Computational notebook: a minibinder against an Rpn family recombination-promoting nuclease/putative transposase

The target's only tryptophan sits near the end of its chain, on a helix that forms one side of the site studied here. The target is an Rpn family recombination-promoting nuclease/putative transposase from Oscillatoriales, and the sequence shown may be one domain of it. Every structure and every outcome below is computed; none is measured, and whether any of these designs binds in reality is unknown.

Target sequence: MQVLSVTAFEKRVVYNLCKTYGNQLKTREGYRKLKPVIALTITNFEMFEETGKYINHFVFKEKEQLFDYRDEEVAMIFVELPKFPKELEDLGGATLSFSSLEDLLNWLK

Starting binder, 87 residues: DIDEKILRFILQIIAEAMAKADSDSRIIIIVIFPDPNDEEGLELEIVKDGNDVSFYLIKDGDELIELTDKEAEEEIKKALEKLRKNR

Predicted structure:
């Protein structure tokens, strides 16, 4: 069984997030054009021993009082498939359900 | 079918993230499917700009190749199938 180095992978997620955020600006463009970027990572291995949750959402917060830094300009979401619920009803309700990307796009309109 | 359930869940997360951007704002979502046997795996960029949604394959960390809606879905499904087989 071969697995990717966890340390290198973890750095690659942060790298891709930061690069995508920074690459939005070209020379002579103002910072007001920057858009929020969310990195959604789906793994077939466990990453976070700290929790049994299958989805974890990381944002910038003030370290001691834990309030969010302004708008959520950058965030990381990790979905760990080994922890994923085996039954549909275990997915935490029935708010949204899409069977295809086309269905999602139609919903957004 | 477990692949279908996972696909629906991923689409729900994407939709909820996109819904945070209203009609006057924009959001970028990067979807990453690491491959334990291949360092690059799949990386997609999804850009919602108002009501317009575009999909791009990310190559070499910064080259964007625009995908149609069907191509993007096919890439996601392939990545999920590969992840399932590598568990």
């Amino acid at each position: 069984m071969q697995v990717l180095s966890v340390t290198a992978f973890e750095k690659r997620v942060v790298y891709n997030l930061c690069k995508t955020y920074g690459n939005q600006l070209k020379t002579r463009e103002g910072y007001r054009k920057l858009k929020p970027v969310i990195a959604l990572t789906i793994t077939n291995f466990e990453m976070f021993e700290e929790t049994g949750k299958y989805i974890n959402h990381f944002v910038f917060k003030e370290k001691e009082q834990l309030f969010d830094y302004r708008d959520e300009e950058v965030a990381m979401i990790f979905v760990e498939l080994p922890k994923f619920p085996k039954e549909l009803e275990d997915l935490g309700g029935a708010t949204l359900s899409f069977s295809s990307l086309e269905d999602l796009l139609n919903w957004l309109k | 079918d477990i692949d279908e359930k996972i696909l629906r869940f991923i689409l729900q997360i994407i939709a909820e993230a996109m819904a945070k951007a209203d009609s006057d704002s924009r959001i970028i979502i990067i979807v990453i499917f690491p491959d334990p046997n291949d360092e690059e795996g799949l990386e997609l960029e999804i850009v919602k700009d108002g009501n317009d949604v575009s999909f791009y394959l990310i190559k070499d960390g910064d080259e964007l190749i625009e995908l149609t809606d069907k191509e993007a879905e096919e890439e996601i499904k392939k990545a999920l199938e590969k992840l399932r087989k590598n568990r």

In the starting model, the binder's first strand pairs backbone to backbone with the target strand running from Val37 to Thr43. The binder's helix 1 lies over a greasy surface that includes the target's Leu81, Phe84, Phe98, Leu104 and Trp107. Charged pairs sit toward the edge: binder Glu43 with target Arg12, and binder Asp62 with target Lys19. Each mutant below is compared with the running best, which at the outset is the starting binder.

1. The substitution is p.Glu73Lys, on helix 2. In this model, it appears to leave the binder about as good at binding the target as before, so the running best stays. Glu73 rests against target Leu101. Lys73 instead reaches Trp107 and Leu108, and its side chain hydrogen-bonds to the backbone of Trp107. The pose shifts, and binder Leu11 loses Phe98 and Ser100. A plausible reading is that lysine's long chain finds new contacts that offset those lost.

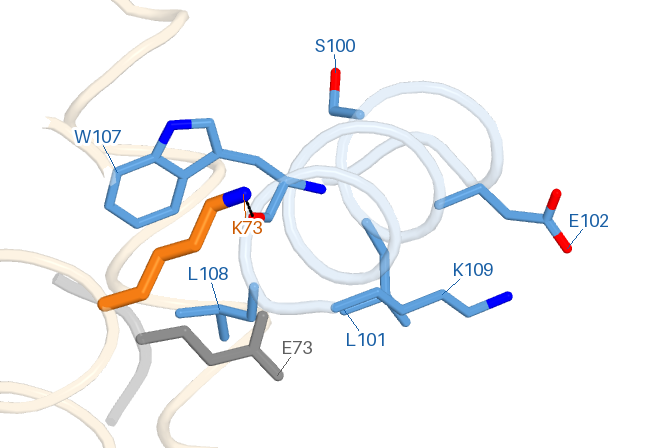
Close-up of p.Glu73Lys near target residues Leu101, Trp107 and Leu108, with the old side chain in gray, the new one in orange and the target's residues in blue. In every panel, a dashed line is a polar contact in that particular model; the text goes by what most predictions agree on, which may be fewer bonds.

2. This mutant combines p.Ile6Val on helix 1 with p.Glu43Gly on strand 2, built from the running best. Toward the target, it is predicted to be neither clearly stronger nor weaker, and it is not carried forward. Ile6 loses its packing on target Leu81 and Phe84. Glu43 loses its salt bridge with Arg12 and its hydrogen bond to Asn16, as expected when glycine has no side chain to offer. The pose shifts, and binder Phe9 and Ile10 both gain Leu81. Those gains look modest beside the losses, so the contacts do not really explain the level result.

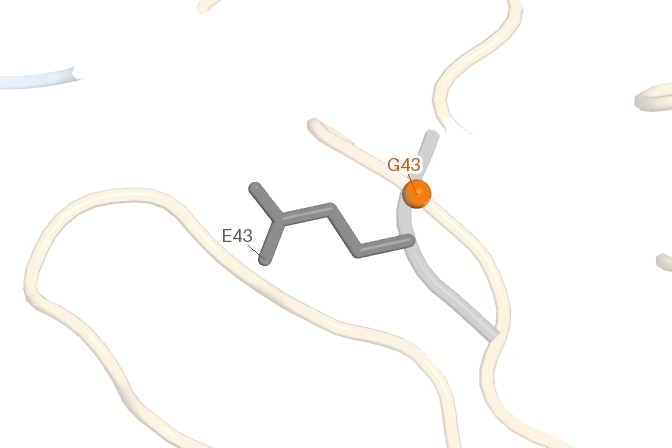
Close-up of p.Glu43Gly, with the old binder laid onto the new pose and no target residue close enough to be drawn.

3. The substitution is p.Arg8Leu, on helix 1. Benchmarked against the running best, the variant ranks about equally for predicted binding, and the running best is kept. Arg8 packs against target Phe98, whereas Leu8 lies against Ser99. Nearby, binder Gln12 gains hydrogen bonds to Ser97, while Leu11 loses Phe98. The position seems to accept either a charged or a greasy side chain, perhaps because the long arginine also has a largely nonpolar stem.

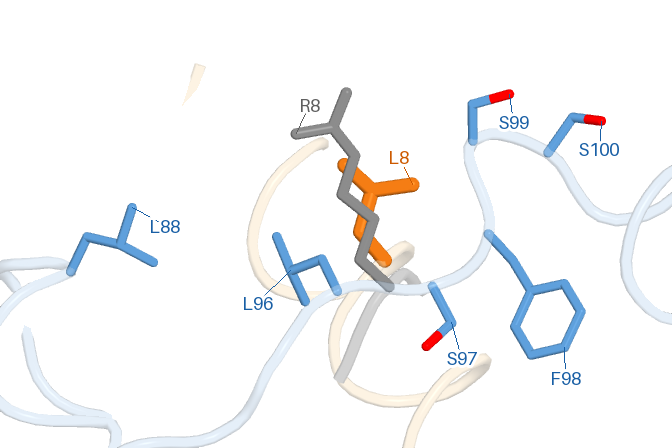
Close-up of p.Arg8Leu beside target residues Phe98, Ser99 and Ser100.

4. The substitution is p.Arg87Gln, in the loop at the binder's end. For this variant, predicted affinity relative to the running best stays about level, and the substitution is set aside. Arg87 only grazes target Asn44 and Leu81; Gln87 keeps just the light touch on Asn44. Binder Asp22 now lies close to target Asp71, a pair of like charges. A side chain with so little contact probably has little to lose.

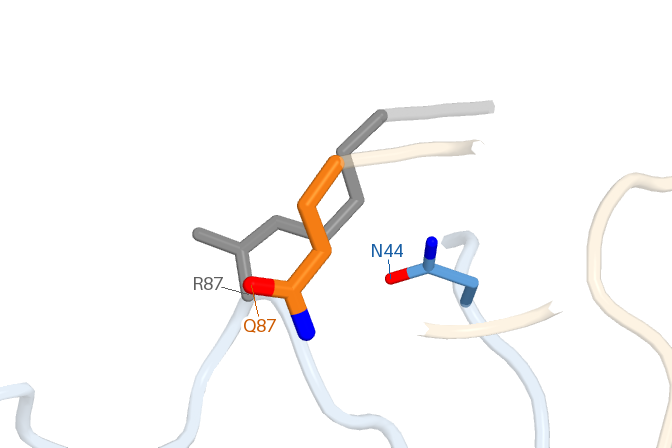
Close-up of p.Arg87Gln and target residue Asn44, with the old binder laid onto the new pose.

5. Two helix 1 substitutions come together: p.Arg8Leu and p.Ala15Leu. In this model, the pair appears to leave the binder no better or worse at binding the target, within a small margin, and the running best is unchanged. Leu8 now meets target Leu96, Ser100 and Leu101. Ala15 gives up Phe98, and the larger Leu15 keeps Trp107 while adding Leu104 and Leu108. The pose shifts, costing binder Phe9 its contact with Tyr54 and Leu11 its contact with Phe98. Extra greasy bulk may simply be paid for by this rearrangement.

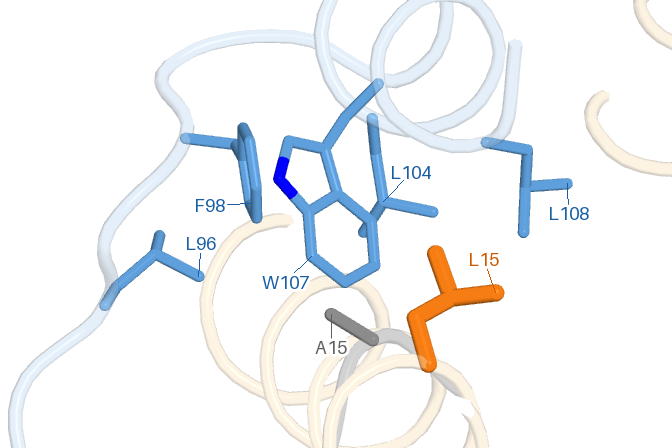
Close-up of p.Ala15Leu among target residues Phe98, Leu104, Trp107 and Leu108.

6. The substitution is p.Ile14Asp, on helix 1, built from the running best. Toward the target, it is predicted to be the weaker binder, and it is dropped. Ile14 packs on target Leu104; Asp14 makes no lasting contact. The pose shifts, binder Leu11 loses Ser100 and Leu101, and Ala15 loses Phe98. The likely reason is that a negative charge is poorly suited to a greasy surface.

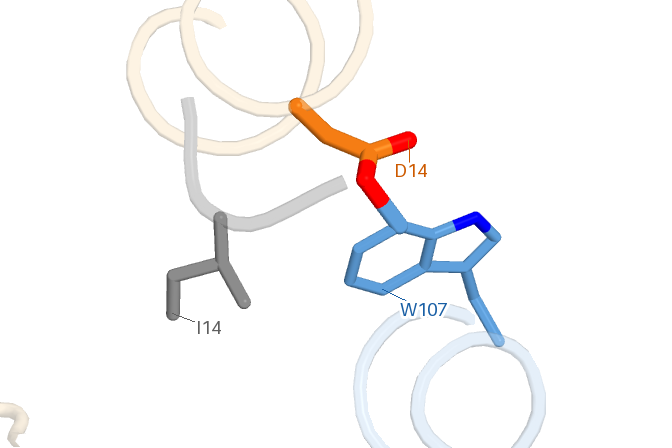
Close-up of p.Ile14Asp and target residue Trp107, with the old binder laid onto the new pose.

7. This mutant carries p.Ile32Val on strand 1 and p.Glu45Asn on strand 2. Benchmarked against the running best, it ranks lower for predicted binding, and neither substitution is kept. Ile32 packs on target Val13 and Thr41 and shares backbone hydrogen bonds with Leu40 and Ile42. Val32 retains only a faint touch on Ile42. At position 45, both side chains just brush Thr20. The visible damage is at position 32, where valine is shorter, but the two substitutions are not tested apart.

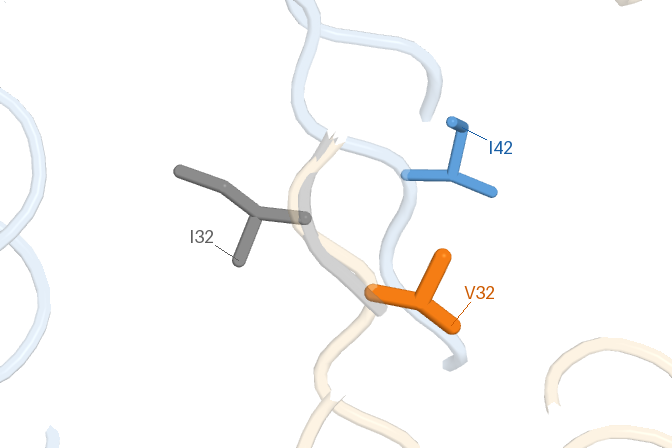
Close-up of p.Ile32Val and target residue Ile42, with the old binder laid onto the new pose.

8. The substitution is p.Gly61Asp, in a loop. For this variant, predicted affinity relative to the running best stays about level, and the binder carried forward is the same. Gly61 lightly touches target Lys19, and Asp61 makes no steady contact at all. Opposite charges attract, yet no salt bridge with Lys19 appears here, which may be why nothing is gained.

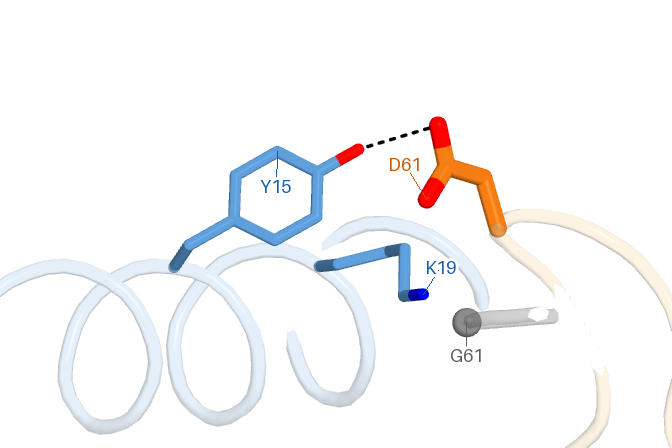
Close-up of p.Gly61Asp near target residues Tyr15 and Lys19.

9. Two helix 1 substitutions are paired: p.Phe9Ile and p.Gln12Trp. In this model, they appear to leave the binder about as good at binding the target, and the running best stands. Phe9 touches target Tyr54, Val79, Phe84 and Leu91; the smaller Ile9 keeps Phe84 and adds Leu88. Gln12 packs on Leu96, and Trp12 covers both Leu96 and Phe98. The larger aromatic at position 12 may compensate for the smaller side chain at position 9, though the pair cannot show this.

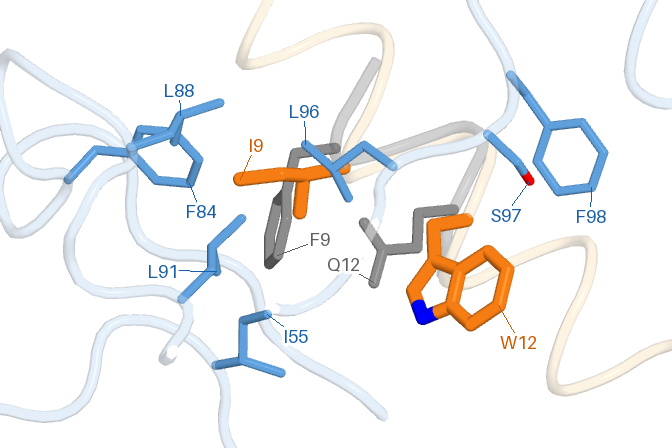
Close-up of p.Phe9Ile and p.Gln12Trp among target residues Phe84, Leu88, Leu96 and Phe98.

10. This mutant joins p.Phe9His on helix 1 to p.Ile28Phe on strand 1, built from the running best. Toward the target, it is predicted to be neither clearly stronger nor weaker, and it is not adopted. His9 keeps only Phe84 of the four target residues that Phe9 touches. Phe28 packs on Ile38 but loses Gln24, Val37 and the backbone pairing with Pro36 and Ile38. Binder Ile27 gains Thr20 and Lys35. On contacts alone a decline would be expected, so the level result remains unexplained.

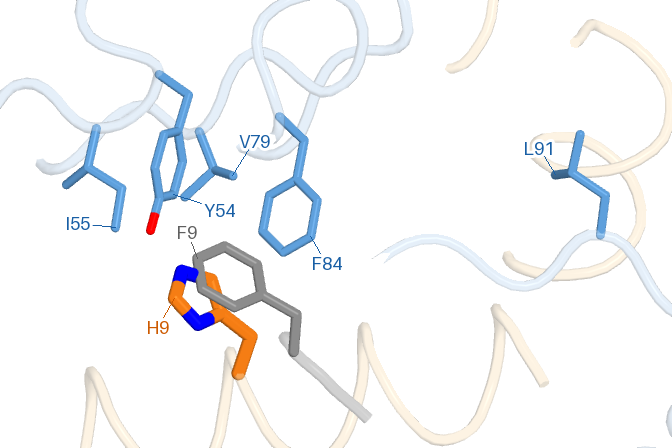
Close-up of p.Phe9His near target residues Tyr54, Val79, Phe84 and Leu91.

11. The substitutions are p.Ile13Leu on helix 1 and p.Pro34Leu on strand 1. Benchmarked against the running best, the variant ranks higher for predicted binding, and it becomes the new running best. Leu13 keeps the contacts of Ile13, target Leu40 and Ile55. Leu34 keeps Phe9, Thr41 and Thr43, adds Phe45, and gains backbone hydrogen bonds with Ile42 and Asn44. Proline lacks the backbone N–H that leucine has, which probably helps the strand pairing extend. The contacts point toward position 34, but the two substitutions are not separated.

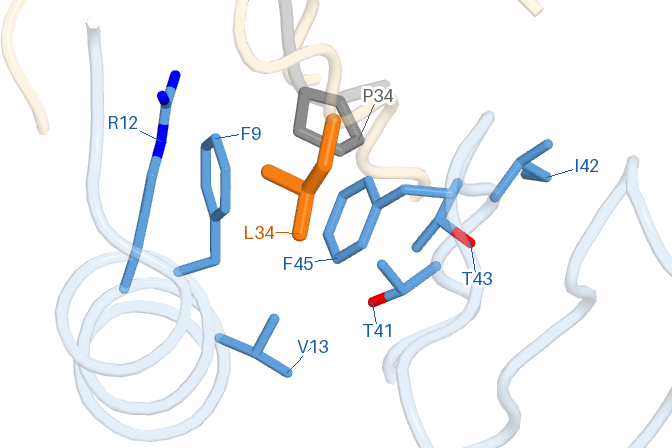
Close-up of p.Pro34Leu among target residues Phe9, Thr41, Ile42, Thr43 and Phe45.

12. The substitution is p.Glu73Arg, on helix 2 of the new running best. For this variant, predicted affinity stays about level, and the substitution is not retained. In this background Glu73 packs on target Ser100 and Leu101, and its side chain hydrogen-bonds to the backbone of Leu101. Arg73 packs on Leu108 instead. Binder Arg8 loses Leu96 and Ser99, while Gln12 gains Leu96 and Leu101. As with lysine in mutant 1, a long basic side chain seems to exchange one set of contacts for another.

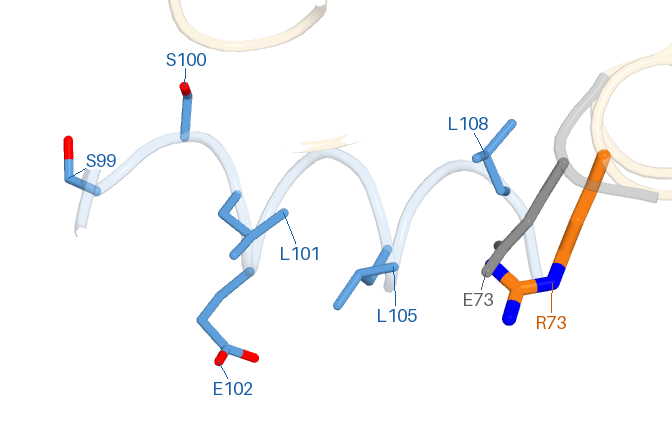
Close-up of p.Glu73Arg near target residues Ser100, Leu101 and Leu108.

13. This mutant combines p.Ile30Thr on strand 1 with p.Phe55Gly on strand 3. In this model, the pair appears to leave the binder far worse at binding the target, and the running best stays. Thr30 preserves the backbone hydrogen bonds with target Ile38 and Leu40 and the packing on Ala39, but loses Asn16, Thr20 and Val37. Gly55 loses Leu101 and Leu105 entirely, and the pose shifts. Removing greasy bulk from two places at once is the probable cause; how much each contributes is unknown.

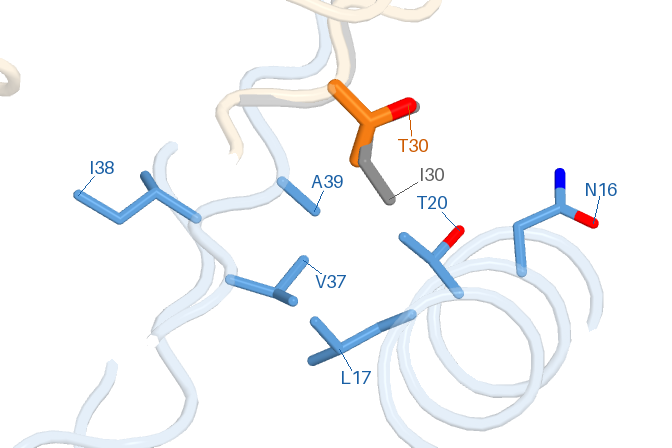
Close-up of p.Ile30Thr beside target residues Asn16, Thr20, Val37, Ile38 and Ala39.

14. The substitution is p.Leu7Phe, on helix 1, built from the running best. Toward the target, it is predicted to be the stronger binder, and it takes over as the running best. Leu7 has no steady target contact, and Phe7 only grazes Ser99 and Ser100. The larger aromatic ring may help it reach this edge, but so light a touch does not fully account for the improvement.

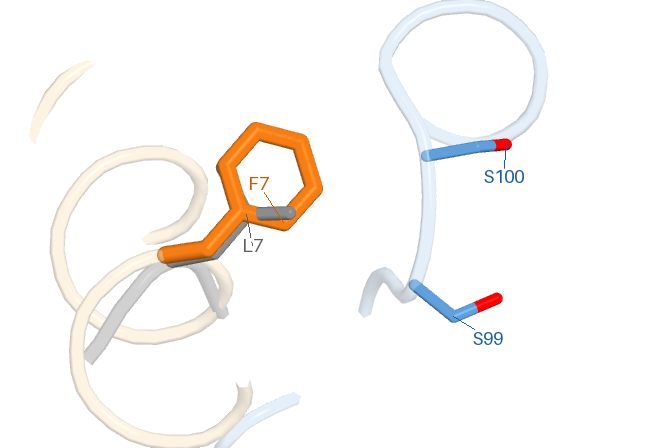
Close-up of p.Leu7Phe near target residues Ser99 and Ser100.

15. The substitution is p.Ile30Leu, on strand 1. Benchmarked against the running best, the variant ranks about equally for predicted binding, and the running best is retained. Leu30 gives up target Thr20 and Val37 for Asn16, while the backbone hydrogen bonds with Ile38 and Leu40 persist. Leucine and isoleucine are similar in size and greasiness, which fits the small effect.

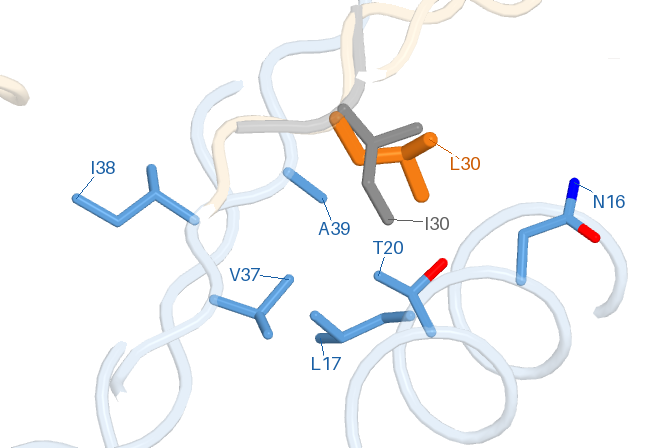
Close-up of p.Ile30Leu beside target residues Asn16, Thr20, Val37 and Ile38.

16. The substitutions are p.Phe7His on helix 1 and p.Asn86Ala at the end of helix 2. For this variant, predicted affinity relative to the running best falls, and both are discarded. His7 loses the light touch on target Ser99 and Ser100, while Ala86 still grazes Asn44 as Asn86 does. Elsewhere, binder Gln12 loses Phe98, Ala15 loses Leu104 and Asp35 loses Asn44. Histidine is aromatic but more polar than phenylalanine, which may suit this position less; the pairing leaves that unproven.

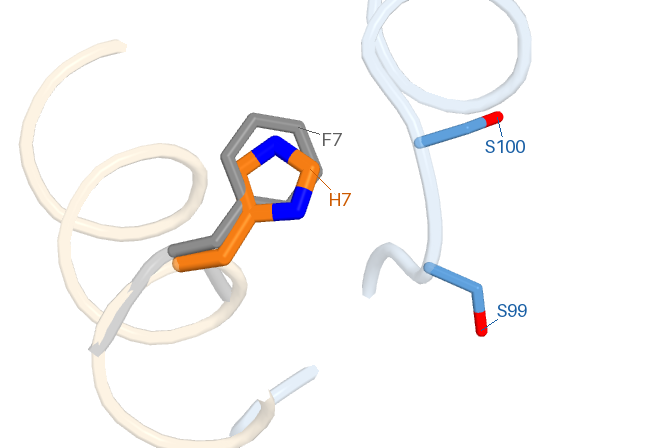
Close-up of p.Phe7His near target residues Ser99 and Ser100.

17. The substitution is p.Asp62Arg, on strand 4. In this model, it appears to leave the binder about as good at binding the target, and the running best is unchanged. Asp62 forms a salt bridge with target Lys19; Arg62 still packs there, but with like charges close together. The Gly61 backbone also loses its hydrogen bond to Lys19, while binder Arg87 gains packing on Asn44. That new contact may offset part of the cost, though charge alone would suggest a decline.

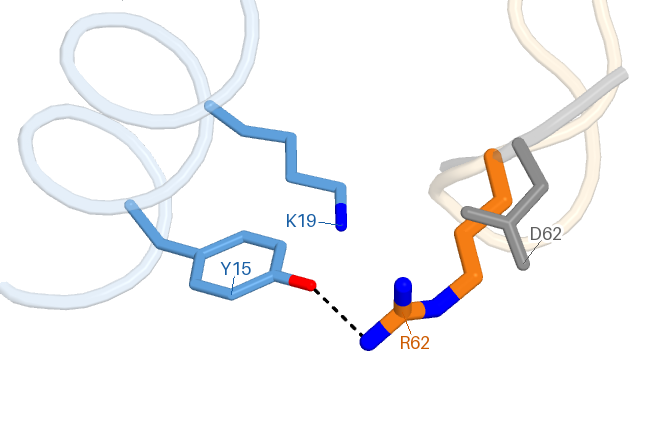
Close-up of p.Asp62Arg near target residues Tyr15 and Lys19.

The overall best is mutant 14, which carries p.Leu7Phe, p.Ile13Leu and p.Pro34Leu. It is predicted to bind far better than the starting binder, through a confidently modelled interface.

Final binder sequence: DIDEKIFRFILQLIAEAMAKADSDSRIIIIVIFLDPNDEEGLELEIVKDGNDVSFYLIKDGDELIELTDKEAEEEIKKALEKLRKNR

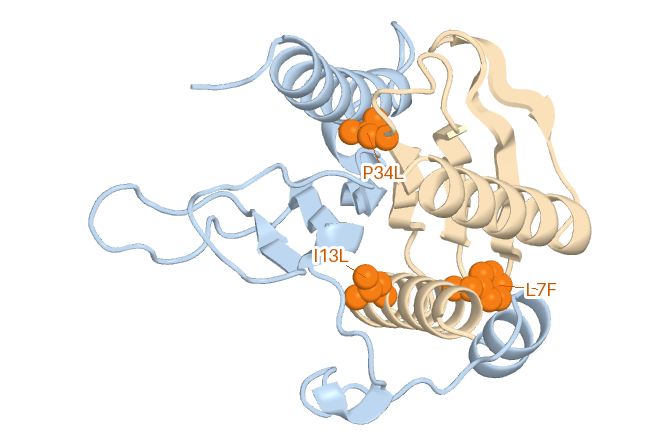
The whole final complex, with the target in pale blue, the binder in pale orange and the side chains that differ from the start as orange spheres.

What the predictions favor is a greasy core beside a well-paired strand. Along helix 1, binder positions 9, 10, 11, 13, 14 and 15 cover target residues from Leu40 and Ile55 across to Phe98, Leu104 and Trp107. Position 14 calls for a nonpolar side chain, and an acid there is the clearest single change to avoid. Position 7 favors phenylalanine over leucine; histidine looks poorer, though it is tested only alongside a second substitution.

On strand 1, positions 28, 30, 32 and 34 pair with the target strand. Position 30 accepts isoleucine or leucine, while threonine there, combined with glycine at 55, accompanies the largest predicted loss. Leucine at 34 looks preferable to proline, and isoleucine at 32 to valine, but both comparisons come from double substitutions.

Other positions are more forgiving. Position 8 tolerates arginine or leucine, and position 73 an acid or a base. The salt bridges to target Arg12 and Lys19 are sensible chemistry, yet losing either one brings no clear predicted penalty. Sound advice, then, is to protect the greasy contacts and the strand pairing first, and to treat charges at the edge as secondary.